# Shaping a Minibinder Against Enolase

The starting design was a minibinder of 66 residues, folded into four helices. It rested against its target, enolase (possibly a single domain of it), chiefly through its second helix and the loop that follows.

Starting design: SLRELWRTMSPAQLDQFAALQKRIYLEFGPQGPREHPEYFLREAEKFLSEDQMTALRAFVRRHARQ

Target sequence: MSTLPRRFEILLVPEHVEDRGGAAVEDSAVRTAVVETTGERGASGYPRYAGHGIVADVDPETRTVEALLVDGSELDYGLTALVRDWEPG

Backbone model:
Amino acid sequence: MSTLPRRFEILLVPEHVEDRGGAAVEDSAVRTAVVETTGERGASGYPRYAGHGIVADVDPETRTVEALLVDGSELDYGLTALVRDWEPG
Amino acid sequence: SLRELWRTMSPAQLDQFAALQKRIYLEFGPQGPREHPEYFLREAEKFLSEDQMTALRAFVRRHARQ
Repeated sequence: MSTLPRRFEILLVPEHVEDRGGAAVEDSAVRTAVVETTGERGASGYPRYAGHGIVADVDPETRTVEALLVDGSELDYGLTALVRDWEPG
Repeated sequence: SLRELWRTMSPAQLDQFAALQKRIYLEFGPQGPREHPEYFLREAEKFLSEDQMTALRAFVRRHARQ
């Protein structure tokens, strides 16, 4: 049943920072959160994760966000969401 | 798109643009630029050139929420 990751870390960053490296991403992130699988798929067809006011449909193979709500709203232009692995020890 | 615009920016301008985006997000939430386009443009004008501002204004108008 559950071959999908239980959790991902989501970082909301300015788009132009996305490719500048880990330190720049960390420094420029406007928000970070760990999200947990809901066990369901969103309308996008991808597994849905939620937590801390974020709802994200994530392609677990590419680690890309395919749909996103932040506090119930779409993220405005100029920002993007990055996905990182999160494995509880 | 904003990708074309930020390619014209110096490193200092990019840092200021990121700081502005963070300020708007923290103050107004995830829809900040959409809900406060005049504030966004006025603050950006403080550090962008006239040509860059022309491009940004066009982008903001073109990407107004439907």

Along helix 2, binder L14 lay against target H16, binder D15 formed a salt bridge with target R20, and binder Q21, K22 and Y25 covered a strand surface that included target L12, P14 and V30. Binder loop residues P30 to R34 ran beside the target loop around D76. Binder F40, F59 and H63 gathered around target Y77, while W6 of binder helix 1 met target H16.

All structures and binding outcomes here were predicted by computer from the modelled interface; none was measured. Each round made one mutation in the running best, which at first was the starting design.

## The strand surface and the neighbouring loop

Round 1 changed Y to W at position 25, where the tyrosine lay against target L12, V30, R31 and L79 and hydrogen-bonded to R31. Computed binding held steady, and the tyrosine stayed. The tryptophan reached target V70 and L75 as well but gave up the hydrogen bond. Its wider coverage may have been offset by the difficulty of seating a larger ring.

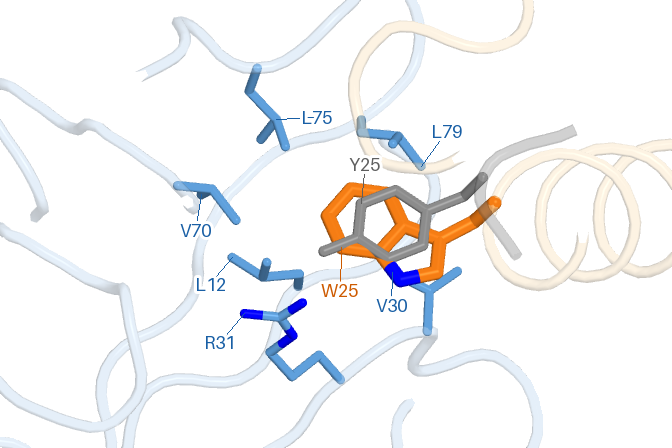
Y to W at position 25, with the old side chain in gray, the new one in orange, and target L12, V30, R31, V70, L75 and L79 in blue. Only one of the repeated predictions is pictured each time, with dashes for its possible hydrogen bonds; a bond that most other predictions lack is treated as absent in the text.

Binder Q31 hydrogen-bonded to the backbone of target E74, and round 2 tried Q to R at position 31. The modelled interface was about as good as before, so the mutation was not kept. The arginine leaned on target S73 instead, and binder D15 lost its salt bridge with target R20. Neither lost interaction appeared indispensable.

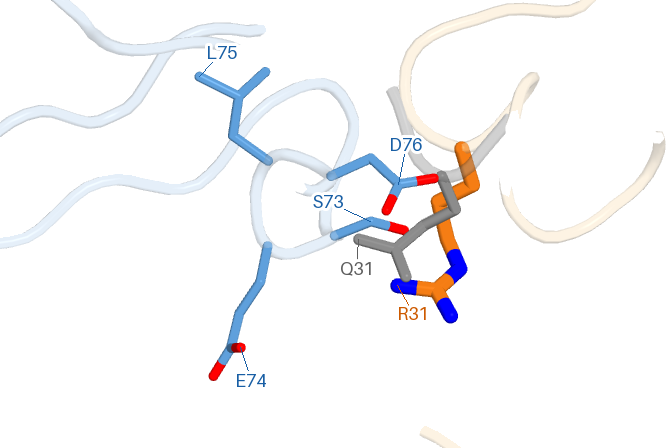
Q to R at position 31, beside target S73, E74, L75 and D76.

In round 3 the mutation was P to Q at position 33, a loop proline resting on target D76 and Y77. Computed binding went up sharply, and this design became the running best. The glutamine still touched both residues, but now hydrogen-bonded to them through its backbone and also bonded to the backbone of target Y77. Binder G32 gained a backbone hydrogen bond to target D76, and binder Q21 reached target L79. Proline has no amide hydrogen and restricts the chain, so replacing it probably both supplied a donor and let the loop settle against its partner.

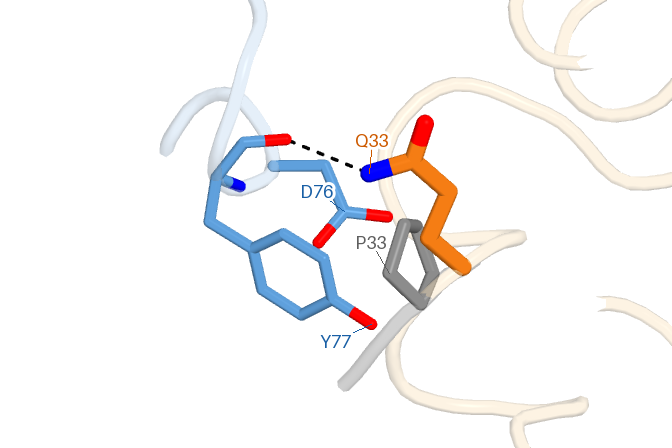
P to Q at position 33, with target D76 and Y77.

## Around target E15 and H16

Round 4 introduced W to E at position 6, where the tryptophan now touched target E15 and H16. The modelled interface improved, and the glutamate was carried forward alongside Q33. It kept both contacts, although it brought a like charge close to target E15. Meanwhile binder R3 came against target E15 and formed salt bridges with target E15 and E18. The benefit was plausibly indirect, with the newly engaged arginine outweighing the local repulsion.

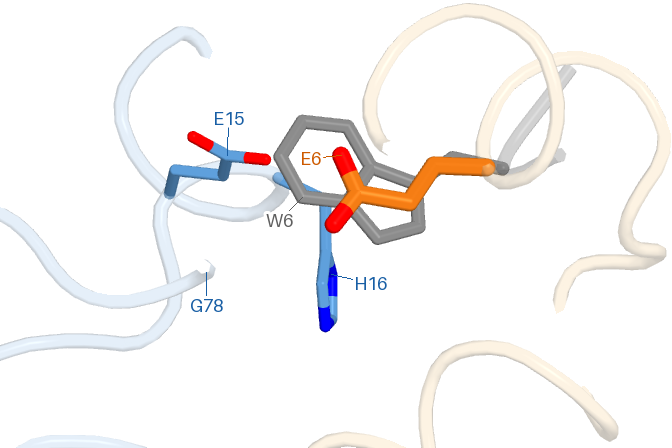
W to E at position 6, near target E15, H16 and G78.

Binder F17 also lay against target H16, and round 5 made the mutation F to L at position 17. There was no appreciable change in computed binding, and F17 remained. The leucine only grazed the histidine, and binder Q21 lost its hydrogen bonds to target H16 and the backbone of target G78. The contacts did not explain why these losses were tolerated.

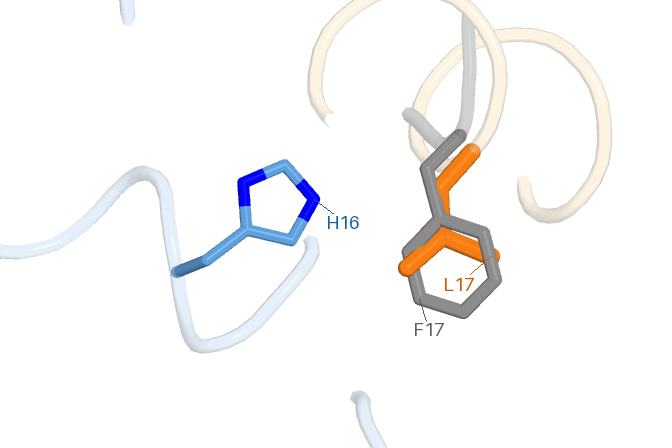
F to L at position 17, next to target H16.

Round 6 tested R to H at position 3, replacing the arginine that bridged to target E15 and E18. Computed binding stayed level, leaving the running best unchanged. The histidine touched target E15 but formed no salt bridges, as expected of a mostly neutral side chain. This cast doubt on those bridges as the whole explanation for round 4.

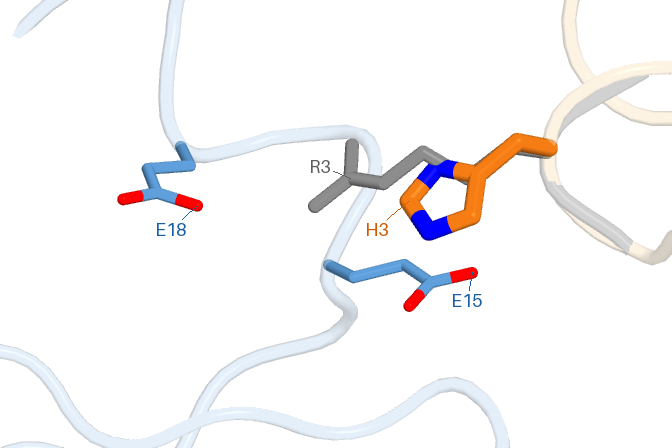
R to H at position 3, with target E15 and E18.

## The central face and its margins

Round 7 changed P to M at position 30. This proline sat on target V70 and shared a backbone-to-backbone hydrogen bond with target D76. The modelled interface deteriorated badly, and the proline was retained. Methionine spread over target L12, V70 and L75, but the backbone bond disappeared and binder Y25 lost contact with target L12. Unlike the proline at position 33, this one probably held the loop in a useful shape, and the longer replacement may also have crowded the tyrosine.

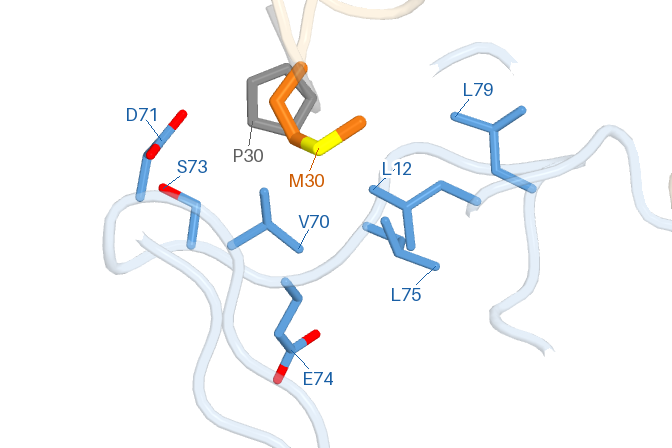
P to M at position 30, among target residues including L12, V70, L75 and L79.

Binder A18 set its methyl group against target P14, and round 8 tried A to M at position 18. Computed binding went down steeply, so the mutation was discarded. The methionine touched target P14, H16 and S28, while hydrogen bonds vanished between binder Q21 and target H16 and between binder K22 and the backbone of target A29. A long side chain in so close a space likely shifted helix 2 out of position.

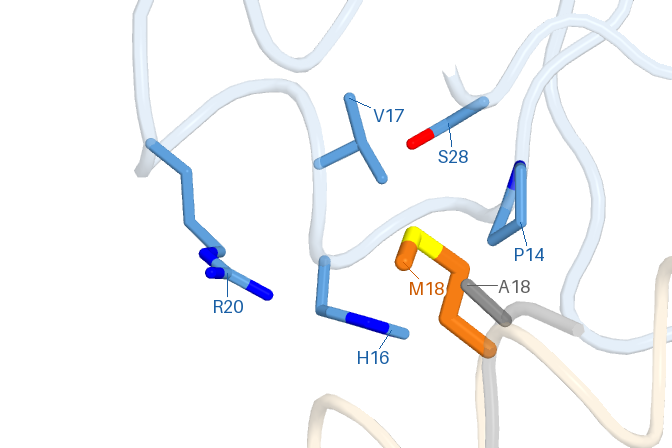
A to M at position 18, with target P14, H16, V17, R20 and S28.

Round 9 made the mutation A to V at position 64, a site in helix 4 with no lasting contact with the target. The modelled interface neither improved nor deteriorated, and the alanine stayed. Valine also remained clear of the target, which presumably explained the indifference.

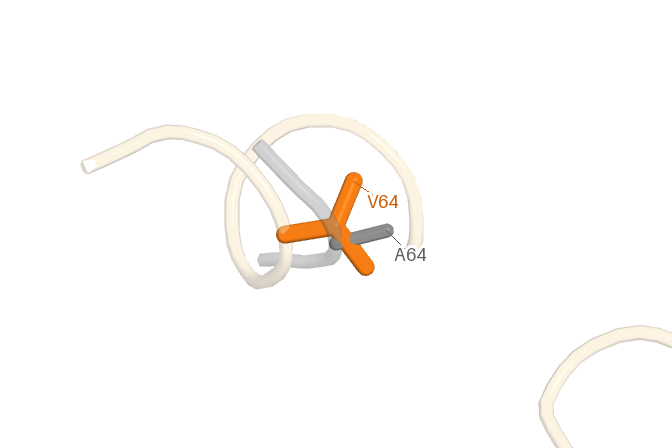
A to V at position 64, with no target residue near enough to be drawn.

In round 10 came Q to Y at position 21. The glutamine touched target P14 and L79 and hydrogen-bonded to target H16 and the backbone of target G78. Computed binding went down, and Q21 was kept. The tyrosine lay against those same residues without the hydrogen bonds, although binder L14 gained a backbone bond to target H16. Since round 5 had shed the glutamine's bonds at no evident cost, the bulk of the ring probably contributed here.

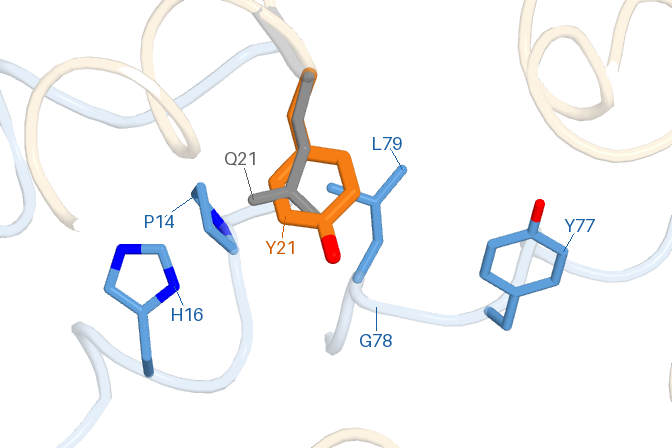
Q to Y at position 21, with target P14, H16, Y77, G78 and L79.

Round 11 returned to the glutamine bonded to the backbone of target E74, with Q to Y at position 31. The modelled interface deteriorated, and the running best stood. The tyrosine touched target S73 and bonded to the backbone of target V70. Binder Y25 traded target L12 for L79, and binder P30 lost its backbone bond with target D76. Arginine at position 31 had spared that bond and been tolerated, which suggested that disturbed pairing of the loops was the cost.

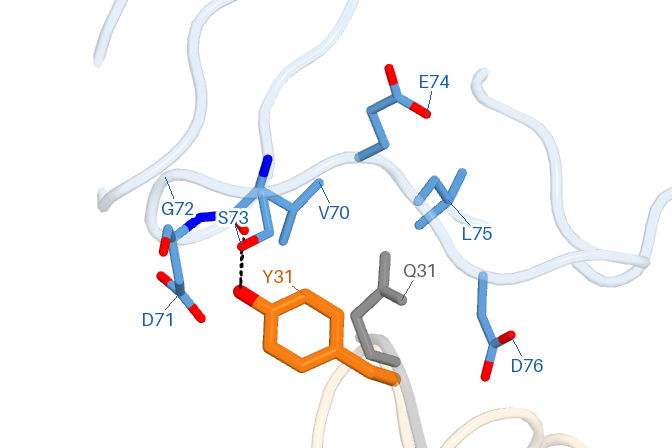
Q to Y at position 31, along the target stretch from V70 to D76.

Binder K22 lay across target V30 and hydrogen-bonded to the backbone of target A29. Round 12 changed K to I at position 22. A large drop in computed binding followed, and the lysine stayed. Isoleucine touched target P14, S28 and V30, but the bond to A29 was gone, as was the bond from binder Q21 to target H16. A branched, nonpolar residue may have been a poor substitute for a slender chain with a charged tip.

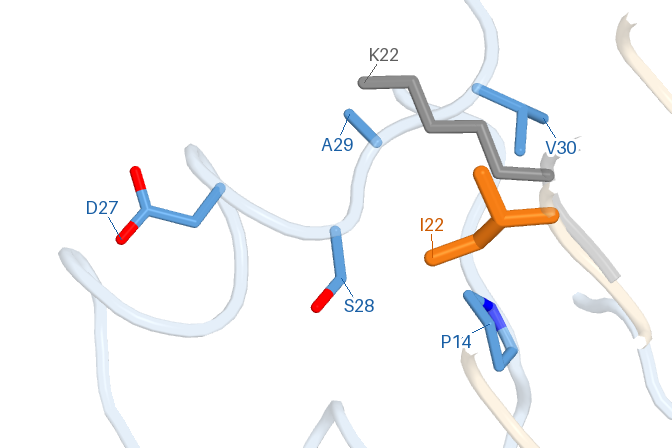
K to I at position 22, with target P14, D27, S28, A29 and V30.

Round 13 revisited the alanine on target P14, with A to E at position 18. Computed binding fell a long way, and the mutation was dropped. The glutamate left target P14 to touch and hydrogen-bond with target S28. Binder D15 lost its salt bridge with target R20, and binder R3 exchanged its bridge to target E15 for one to target D19. With a nonpolar and a charged replacement both faring poorly, lack of room was the likeliest shared cause.

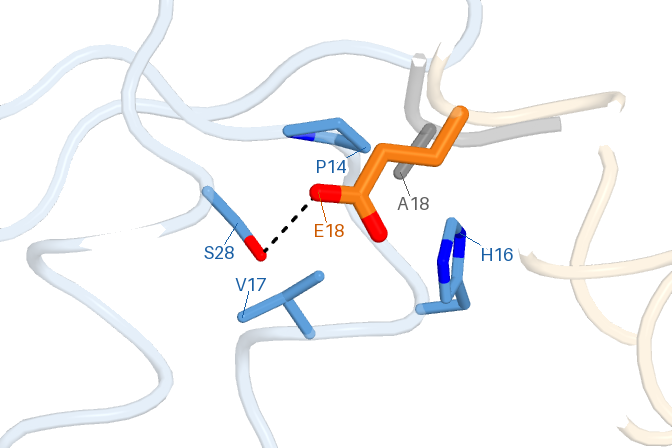
A to E at position 18, near target P14, H16, V17 and S28.

## The flanks at target H16 and Y77

Round 14 tried L to Q at position 14, where the leucine rested on target H16. Computed binding was essentially unmoved, and L14 remained. The glutamine merely brushed target H16 and R20, suggesting that close nonpolar contact at this site contributed little.

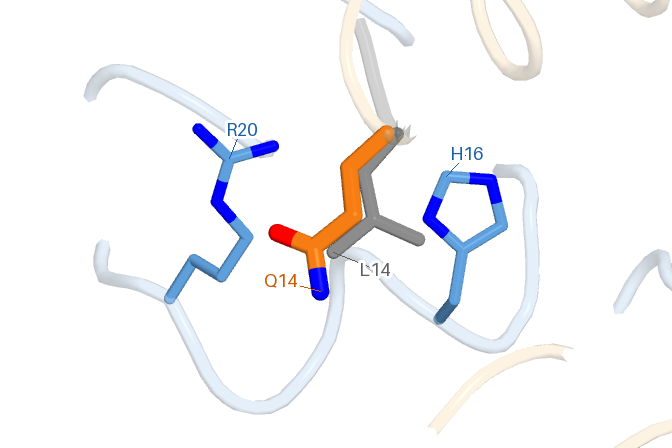
L to Q at position 14, beside target H16 and R20.

Binder L2 made only glancing contact with target E15, Y77 and G78, and round 15 changed L to G at position 2. The modelled interface deteriorated severely, so the leucine was kept. Glycine had no stable contact with the target, binder E6 came away from target E15, and binder A18 came away from target P14. The leucine's own contacts hardly explained so large an effect. Glycine, which favors helices poorly, may have loosened helix 1 and altered how the binder sat.

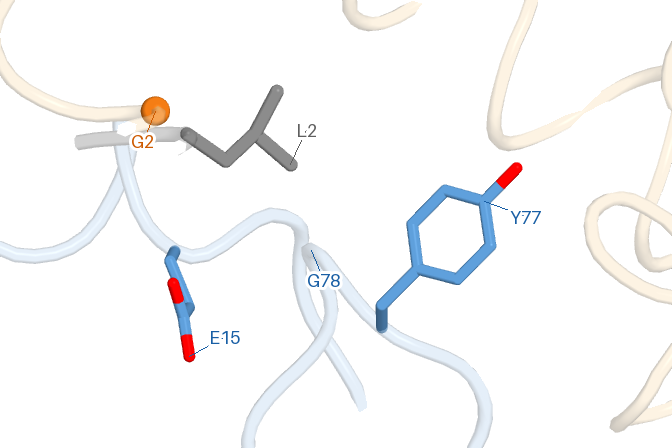
L to G at position 2, with target E15, Y77 and G78.

Round 16 introduced H to S at position 63, where the histidine bordered target Y77. Little changed in computed binding, and the histidine stayed. The smaller serine still touched the tyrosine, so a ring seemed unnecessary at this position.

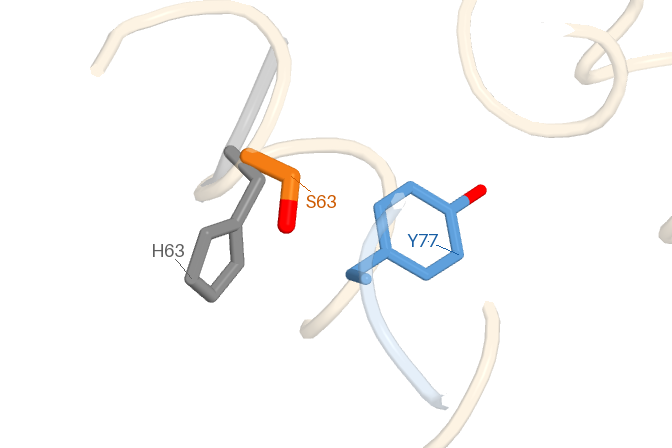
H to S at position 63, next to target Y77.

## The surface around target V30

Round 17 changed Y to F at position 25. In the running best, this tyrosine touched target L12, V30 and R31 and hydrogen-bonded to R31. Computed binding went up, and the mutation joined the running best. Phenylalanine gave up the hydrogen bond but kept the other contacts and added target V70 and L79, while binder P30 reached target D71. This largely nonpolar patch probably suited a ring without a hydroxyl that is costly to bury. Tryptophan had covered similar ground without benefit in the starting design, so compactness may also have mattered.

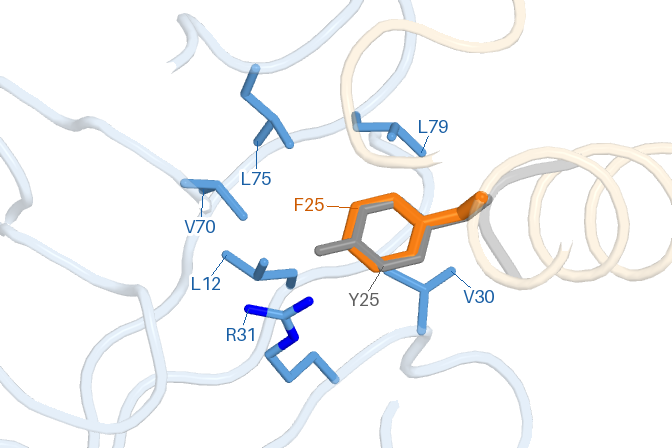
Y to F at position 25, among target L12, V30, R31, V70, L75 and L79.

Round 18 tested K to W at position 22, where the lysine still lay on target V30 and bonded to the backbone of target A29. The modelled interface deteriorated greatly, and the mutation was set aside. Tryptophan preserved both interactions, and binder Q33 showed a renewed backbone bond to target Y77, so the contacts did not account for the decline. Both isoleucine and tryptophan removed a positive charge and a flexible chain, and either may have mattered on this acidic target.

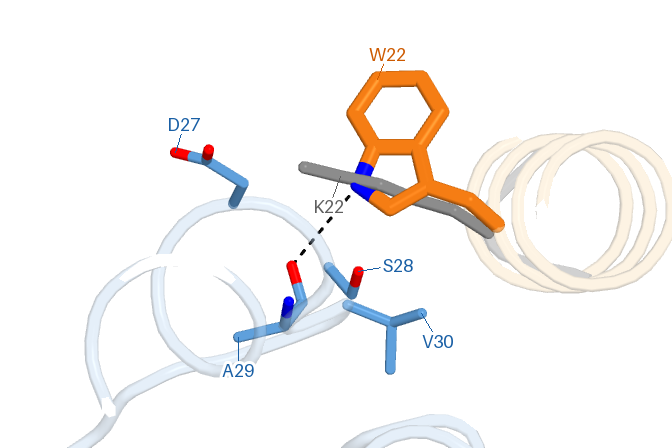
K to W at position 22, with target D27, S28, A29 and V30.

## The interface as a whole

The best design overall came from round 17 and carried W to E at position 6, Y to F at position 25 and P to Q at position 33. Its computed binding was far above that of the starting design, and its interface was predicted with confidence.

Final design: SLRELERTMSPAQLDQFAALQKRIFLEFGPQGQREHPEYFLREAEKFLSEDQMTALRAFVRRHARQ

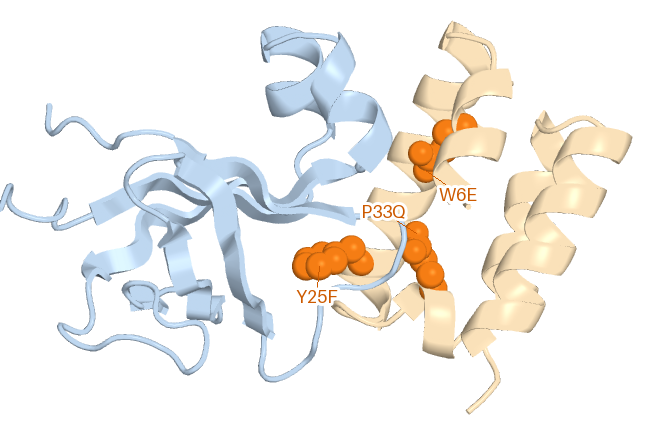
The whole final complex, with the target in pale blue, the binder in pale orange and the side chains that differ from the start as orange spheres.

The predictions favored a binder loop able to pair its backbone with target D76 and Y77, using proline at position 30 and glutamine at position 33. Binder R34 added a salt bridge to target D76, and binder F40 and F59 flanked target Y77, though these three were never varied. On helix 2, the preference was for a small alanine at 18, a polar glutamine at 21, a flexible, positive lysine at 22 and a compact, nonpolar ring at 25. On helix 1, it was for leucine over glycine at 2 and glutamate over tryptophan at 6. Binder positions 3, 14, 17, 63 and 64 each tolerated the one substitution tried.

The predictions disfavored long side chains at binder position 18, tyrosine at 21 or 31, bulky nonpolar residues at 22 and methionine at 30. Several of these touched more of the target while computed binding went down, so the modelled interface appeared to reward a closely seated helix 2 and a well-paired loop above added surface contact.